The target is peptidyl-tRNA hydrolase from Daphnia.

Target sequence: MEWPCFNFAFGGFAFGFVVGFITPKLKSVIYNRVLVHLNQPTKMVVVVRNNLGMGKGKIASQCAHAAVECYKTGLKTDHKIVKIWLASGQPKVVVKVDTEEELLSIAAISTKKGLINCLIKDAGKTQLEPYTTTVLGIGPGKKQDIDLVTGHLKLL

Starting nanobody, numbered sequentially along the chain: QVQLVESGGGSVQAGGSLRLSCAASGYTLSTYGAGWFRQAPGKEREGVAALFIGGELAYYADSVKGRFTVSLDNAKNTVYLQMNSLKPEDTALYYCAAKVRPSNGGWEPDSMDYWGQGTQVTVSA

A model of the two together, with the target as the first chain:
């Protein structure tokens, strides 16, 4: 008689499956609420090199590229800060510098302070010219840390 | 409450040197920006030099590059302006200014949160 053993095993399996399935989802919901409730302001800043004469569409596409690359980098290096930033509405600010030297200085300082940052180069240039550095994405990160590095820069 | 107190102004002959000091209380100058403006008679207030990012990035107006050096002493919460090779056109009332929040307005008068009273620098020919 094989059926009595099956009945005992079935009851235990069904309970364990339901608890296992619900608990991870509930844990995720609670985790996200706690992250937002900690009131940890986050942001991303995109620094545009204003001396290139880029049209509005090019600026927009380069800033979008920076946001994607910073997001991808953040998922690999600081998944927690990315989740807070996403839950907070992905706040972004666009600022400008006048020279490549200033852009690269801000990138170097960002790296020294452990901030996620990505330099974006325009791949649409000719084969004979090096890629032009157009924008720098910084973050996602704690608003306070990013403001220290970028808070002096003018808005685009 | 934030207060900025300048000192070190005075009269000097062309080619001379002066060192201005700006001591702050009620705020740590190492945060969003601190530095110097000047206003000559009949002219608008202009940026001279500043430190950003806790002193890791410096700005200088083109007219003073190579002659002026801005620096920060964190222990004394004091920003300095070393002025070398002074010219008569450097004659102005010099103001210390600070940013205590990220305004994203650059080193411009309208973006400053606090101002000192000013210290006179006079350079005679």
């Amino acid at each position: 008689m094989e059926w009595p053993c099956f009945n005992f095993a079935f009851g235990g399996f069904a309970f364990g499956f339901v608890v296992g399935f619900i608990t991870p989802k509930l844990k995720s919901v609670i985790y996200n609420r706690v992250l937002v409730h900690l009131n940890q302001p986050t942001k991303m800043v995109v620094v545009v090199r204003n001396n290139l004469g880029m049209g509005k569409g090019k600026i927009a596409s380069q800033c979008a590229h920076a946001a994607v690359e910073c997001y991808k980098t953040g998922l690999k290096t600081d998944h927690k800060i990315v989740k807070i930033w996403l839950a907070s509405g992905q706040p972004k600010v666009v600022v400008k510098v006048d020279t490549e030297e200033e852009l690269l200085s801000i990138a170097a300082i960002s790296t020294k302070k452990g901030l996620i940052n990505c330099l974006i180069k325009d791949a649409g240039k000719t084969q004979l010219e090096p890629y032009t550095t157009t924008v720098l994405g910084i973050g996602p990160g704690k608003k306070q840390d990013i403001d220290l590095v970028t808070g002096h820069l003018k808005l685009l | 409450q934030v207060q900025l107190v300048e000192s070190g102004g005075g009269s000097v002959q062309a080619g001379g040197s002066l060192r201005l000091s700006c001591a702050a209380s009620g705020y740590t100058l190492s945060t969003y920006g601190a530095g110097w403006f000047r206003q000559a008679p009949g002219k608008e207030r202009e940026g001279v030099a500043a430190l950003f990012i806790g002193g890791e990035l410096a700005y200088y107006a083109d007219s003073v590059k190579g002659r002026f050096t801005v620096s920060l002493d964190n222990a004394k919460n004091t920003v300095y302006l070393q002025m070398n090779s002074l010219k008569p056109e450097d004659t102005a009332l010099y103001y210390c200014a600070a940013k205590v929040r990220p305004s994203n307005g650059g080193w411009e008068p309208d973006s400053m949160d606090y101002w000192g009273q000013g210290t006179q620098v006079t350079v005679s020919a």

All structures and binding outcomes here come from computed models of the complex, not from measurement.

Problem 1. How does T31V+I53F+L57Y+G106D, spanning all three CDRs, affect the starting nanobody?

Solution. The candidate is far less likely to bind, by the model, so the start remains the baseline. Originally, T31 grazes target L148, I53 nestles against target I109, L148, V149 and H152, and L57 and the G106 backbone also engage H152. Larger side chains may crowd this patch, but the candidate cannot be placed reliably, and no substitution is isolated.

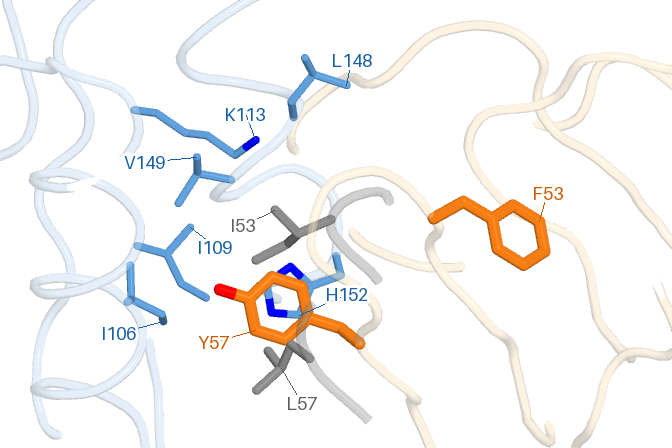
Binder L57Y and I53F near target I109, L148, V149 and H152, with old side chains gray, new ones orange and target residues blue. Throughout, dashed lines are the polar contacts of just the one model drawn; only those that persist from model to model count as bonds in the text.

Problem 2. What follows from K99L+N104F+G106Q+E108K in CDR3?

Solution. The modelled interaction gets much weaker, and the baseline stands. K99 has no lasting contact, but N104 hydrogen-bonds to the target backbone at T150 and L153, G106 bonds to target H152, and E108 forms a salt bridge with target K154. With no dependable new pose, lost hydrogen bonds and repulsion between lysines are only plausible causes.

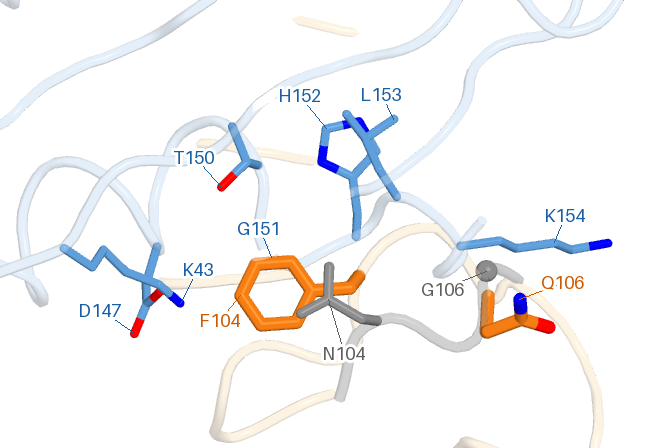
Binder N104F and G106Q, overlaid on the earlier pose, near target T150 through K154.

Problem 3. What does F52W+I53T do in CDR2?

Solution. The pair is predicted to be beneficial and becomes the baseline. Where F52 only rests on target H152, W52 packs against target L148, G151 and H152, hydrogen-bonding to H152 and the L148 backbone. T53 covers less surface than isoleucine but also bonds to that backbone. Binder Y59 gains hydrogen bonds to target E102 and H152, while Y32, L57 and N104 lose some packing. The added polar contacts may outweigh those losses.

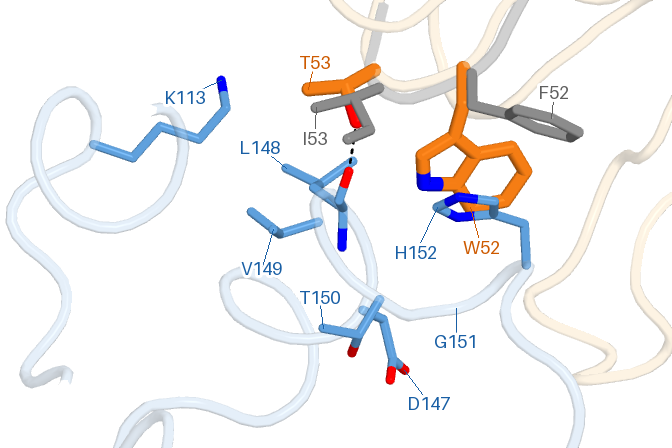
Binder I53T and F52W beside target D147 through H152.

Problem 4. How does Y32A+E56L+Y59K+P102H, across the three CDRs, fare?

Solution. It is predicted to be strongly deleterious and is dropped. In the baseline, Y32 lies against target L148, E56 pairs with target K112 and K113, Y59 bonds to target E102 and H152, and P102 rests on target D147 and G151. Losing the acid and aromatic rings could matter, but no trustworthy pose emerges to separate the causes.

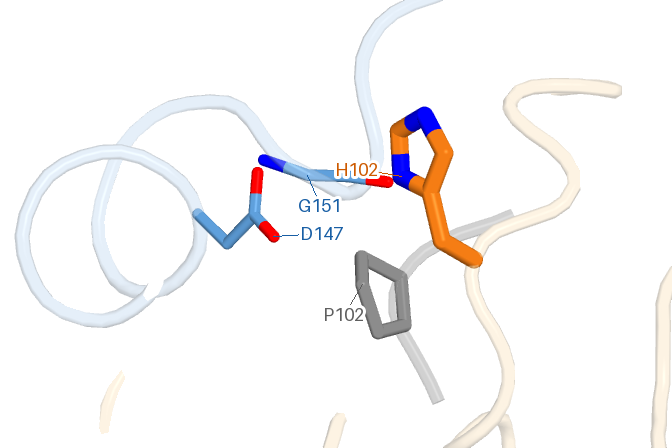
Binder P102H, overlaid on the earlier pose, near target D147 and G151.

Problem 5. What is the effect of S103N in CDR3?

Solution. The modelled interaction gets stronger, and N103 is carried forward. Serine and asparagine make the same backbone-to-backbone hydrogen bond with target G151, so the contacts do not explain the gain.

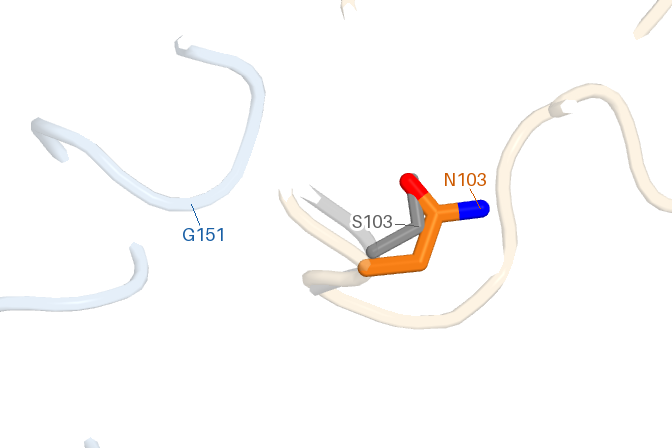
Binder S103N beside target G151.

Problem 6. What happens with the neighbouring substitution P102G?

Solution. By the model, binding is less likely, so proline stays. Its ring packs against target D147 and G151, which glycine hardly reaches. Binder Y32 picks up contact with D147, apparently too little to offset the missing ring and a possibly looser loop.

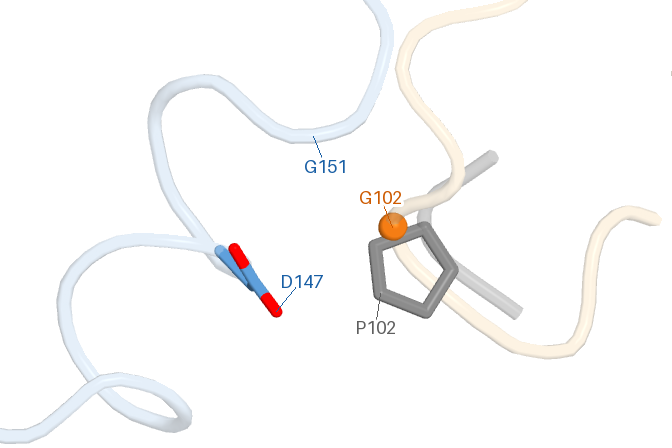
Binder P102G beside target D147 and G151.

Problem 7. How does N104F in CDR3 behave alone?

Solution. It is predicted to be highly deleterious and is not kept. N104 hydrogen-bonds to the target backbone at T150, G151 and L153 and leans on target L155. The candidate finds no convincing pose, probably because a phenyl side chain cannot hydrogen-bond to this exposed backbone.

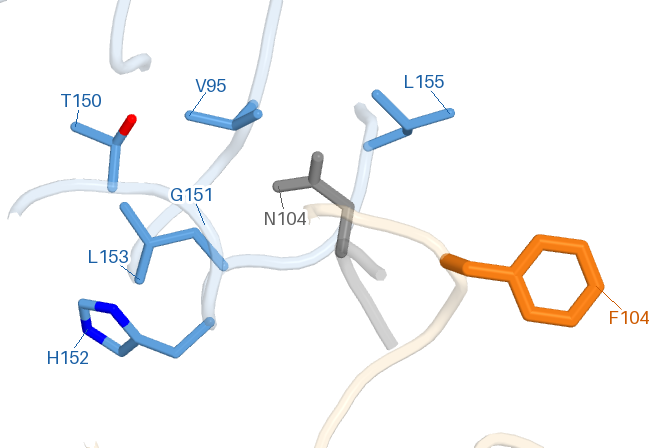
Binder N104F near target V95, T150, G151, L153 and L155.

Problem 8. What comes of Y32F+N103H, in CDR1 and CDR3?

Solution. The modelled interaction gets far weaker, leaving the baseline unchanged. Yet F32 retains tyrosine's packing on target L148 and adds target G151, while H103 keeps the backbone bond to G151. These contacts account neither for the loss nor for which substitution causes it.

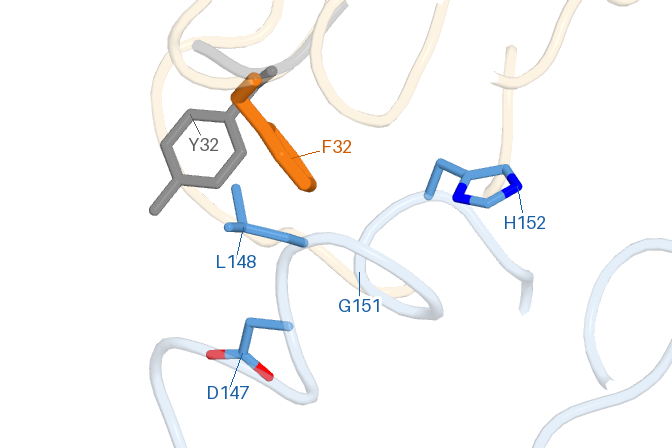
Binder Y32F near target D147, L148, G151 and H152.

Problem 9. How does Y32F+W52F+N103S+N104D, touching every CDR, compare?

Solution. The model makes this candidate much less likely to bind, and it is set aside. It removes the hydroxyl of Y32 and the hydrogen-bond donor of W52, both beside target L148, and reverses the favourable S103N. Unlike asparagine, a charged D104 side chain cannot donate to the backbone carbonyls of target T150 and L153. That is a reasonable suspect, though the new pose is too uncertain to check.

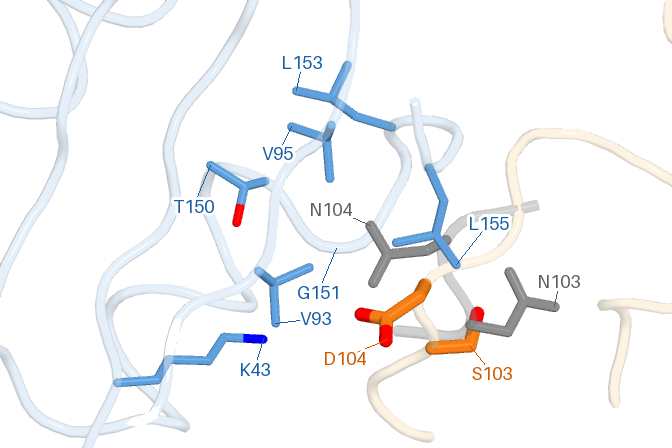
Binder N104D and N103S near target K43, T150, G151 and L153.

Problem 10. What results from W52F+T53I+N104H+E108D, in CDR2 and CDR3?

Solution. The model makes this candidate more likely to bind, and it becomes the baseline. F52 and I53 give up the hydrogen bonds of W52 and T53, but F52 still meets target H152, and I53 again covers target I109, L148, V149 and H152. H104 preserves asparagine's bonds to the target backbone and adds packing on target G151. The shorter D108 keeps the salt bridge to target K154 without the packing. Binder Y32 shifts from target L148 to D147, and Y59 leaves target E102. A ring that both packs and hydrogen-bonds may suit position 104, but credit belongs to the whole set.

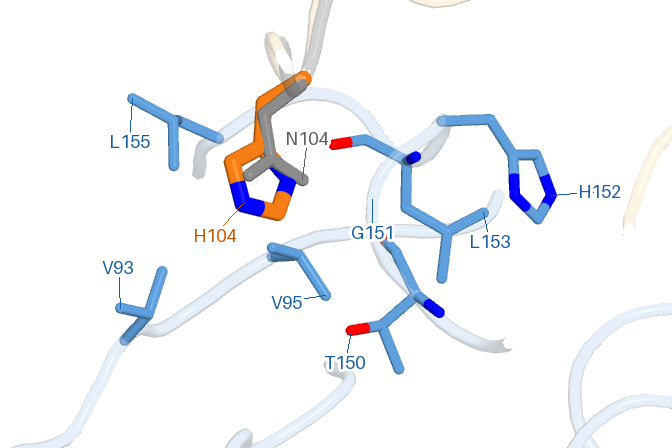
Binder N104H near target T150, G151, L153 and L155.

Problem 11. How does F52N+E56D in CDR2 turn out?

Solution. It is predicted to be strongly deleterious, so the baseline holds. N52 keeps contact with target H152 and adds a hydrogen bond. D56 touches target I109 and pairs with target K112, but loses K113, perhaps for lack of reach. Binder I53 also loses target H152, and H104 its bond to target T150. Contacts regained by binder Y32 and Y59 apparently do not compensate.

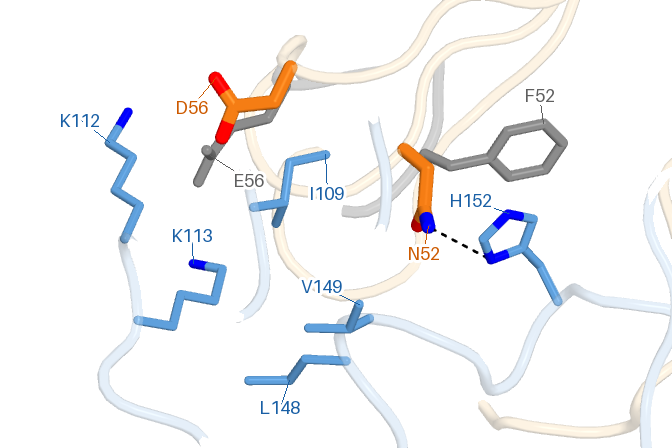
Binder E56D and F52N near target I109, K112, K113 and H152.

Problem 12. What does G105P do in CDR3?

Solution. The modelled interaction weakens sharply, and glycine is retained. G105 only brushes target H152 and K154, yet the proline candidate has no reliable placement. Proline's restricted backbone may disrupt the loop shape that positions binder H104 and G106.

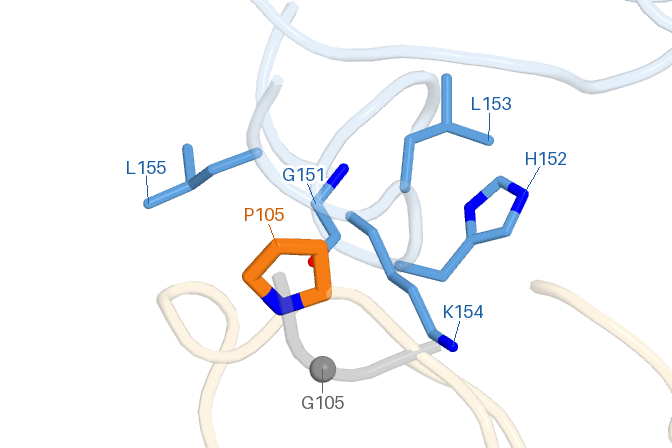
Binder G105P, overlaid on the earlier pose, beside target G151 through L155.

Problem 13. Where does I53S+L57S+G105N+D108S, in CDR2 and CDR3, lead?

Solution. Binding becomes far less likely, by the model, and nothing is adopted. S53 trades hydrophobic packing for hydrogen bonds to the target backbone at L148 and V149. S57 largely lets go of target I109, while N105, like glycine, makes only glancing contact. The salt bridges from binder 108 to target K154 and from E56 to target K113 disappear. Lost nonpolar cover and charge pairing probably outweigh the new bonds.

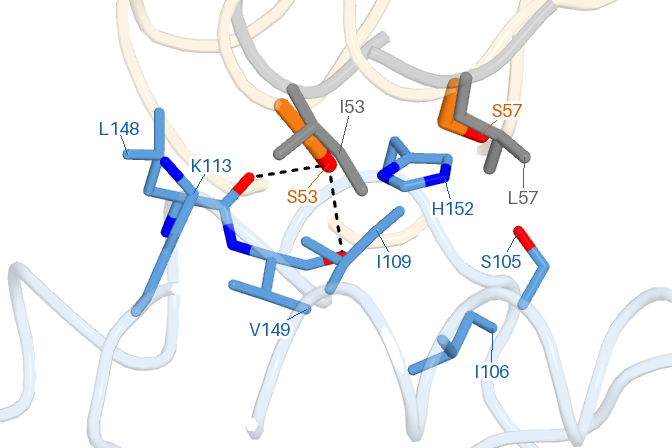
Binder I53S and L57S near target I109, L148, V149 and H152.

Problem 14. What about F52Y+N103Y, in the same two loops?

Solution. The pair is predicted to be very deleterious and is discarded. In the baseline, F52 sits against target H152 and the N103 backbone bonds to target G151. The extra hydroxyl or the bulk at 103 might fit poorly, but without a credible pose the cause stays open.

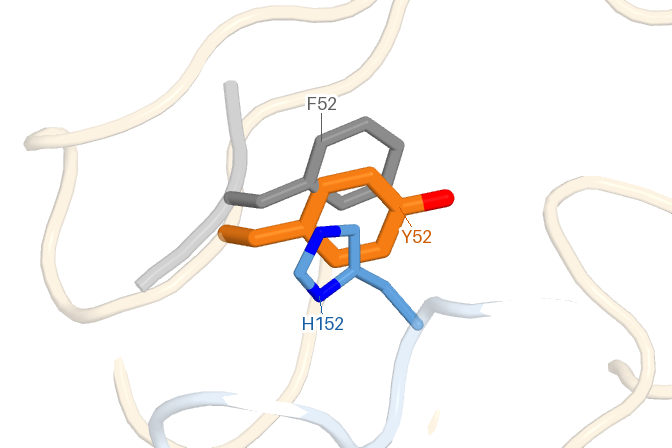
Binder F52Y beside target H152.

Problem 15. How does V100T in CDR3 fare?

Solution. It is predicted to be about neutral, and the baseline keeps valine. Neither of these similarly shaped residues touches the target consistently, and binder Y32's added contact with target L148 brings no evident benefit.

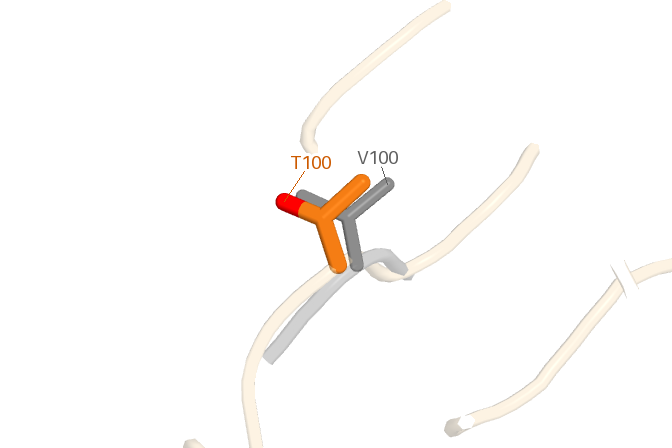
Binder V100T, with no target residue near enough to draw.

Problem 16. What follows from V100T+N103G+H104N+D108E, all in CDR3?

Solution. The modelled interaction gets much weaker, so the baseline remains. Binder N103 and H104 bond to the target backbone around G151, and D108 pairs with target K154, whereas the candidate's pose is unresolved. T100 is about neutral alone, and N104 and E108 make their contacts in earlier baselines. Added flexibility from G103 is therefore a suspect, though it is never tested separately.

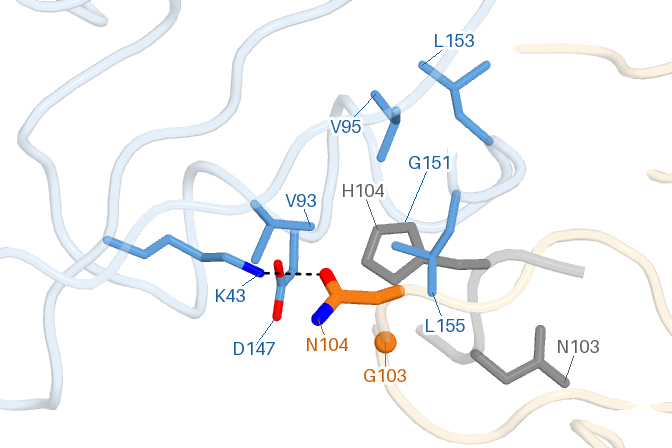
Binder H104N and N103G near target D147, G151, L153 and L155.

The best design is candidate 10, which differs from the start by S103N+N104H+E108D and is far more likely to bind, by the model.

Final sequence: QVQLVESGGGSVQAGGSLRLSCAASGYTLSTYGAGWFRQAPGKEREGVAALFIGGELAYYADSVKGRFTVSLDNAKNTVYLQMNSLKPEDTALYYCAAKVRPNHGGWDPDSMDYWGQGTQVTVSA

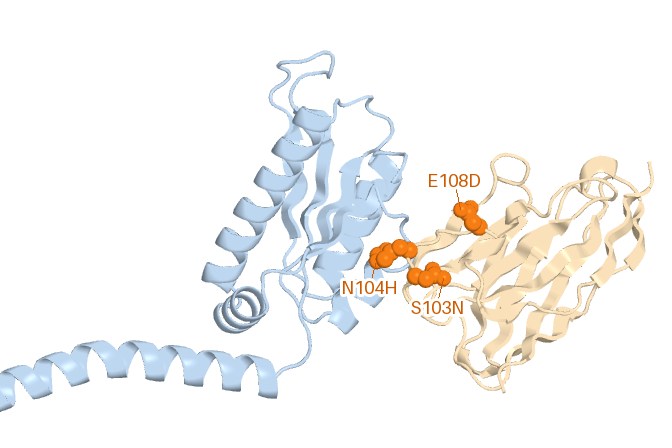
The final complex, with the target pale blue, the binder pale orange and side chains changed from the start as orange spheres.

The predictions favor a CDR3 that hydrogen-bonds along the target backbone from T150 to L153. Binder position 104 suits a side-chain donor, histidine in the best design, supported by proline at 102, asparagine at 103 and glycines at 105 and 106. In CDR2, they favor an aromatic residue at 52 against target H152, with hydrophobic side chains at 53 and 57 over the target's I109, L148 and V149 patch, although W52 with T53 offers a more polar alternative. Acids complete the interface: glutamate at 56 for target K112 and K113, and aspartate or glutamate at 108 for target K154.

Single substitutions argue against glycine at 102, phenylalanine at 104 and proline at 105. Combined substitutions warn, less specifically, against removing those acids, replacing binder Y32, enlarging G106 or exchanging CDR2's hydrophobic side chains for serine.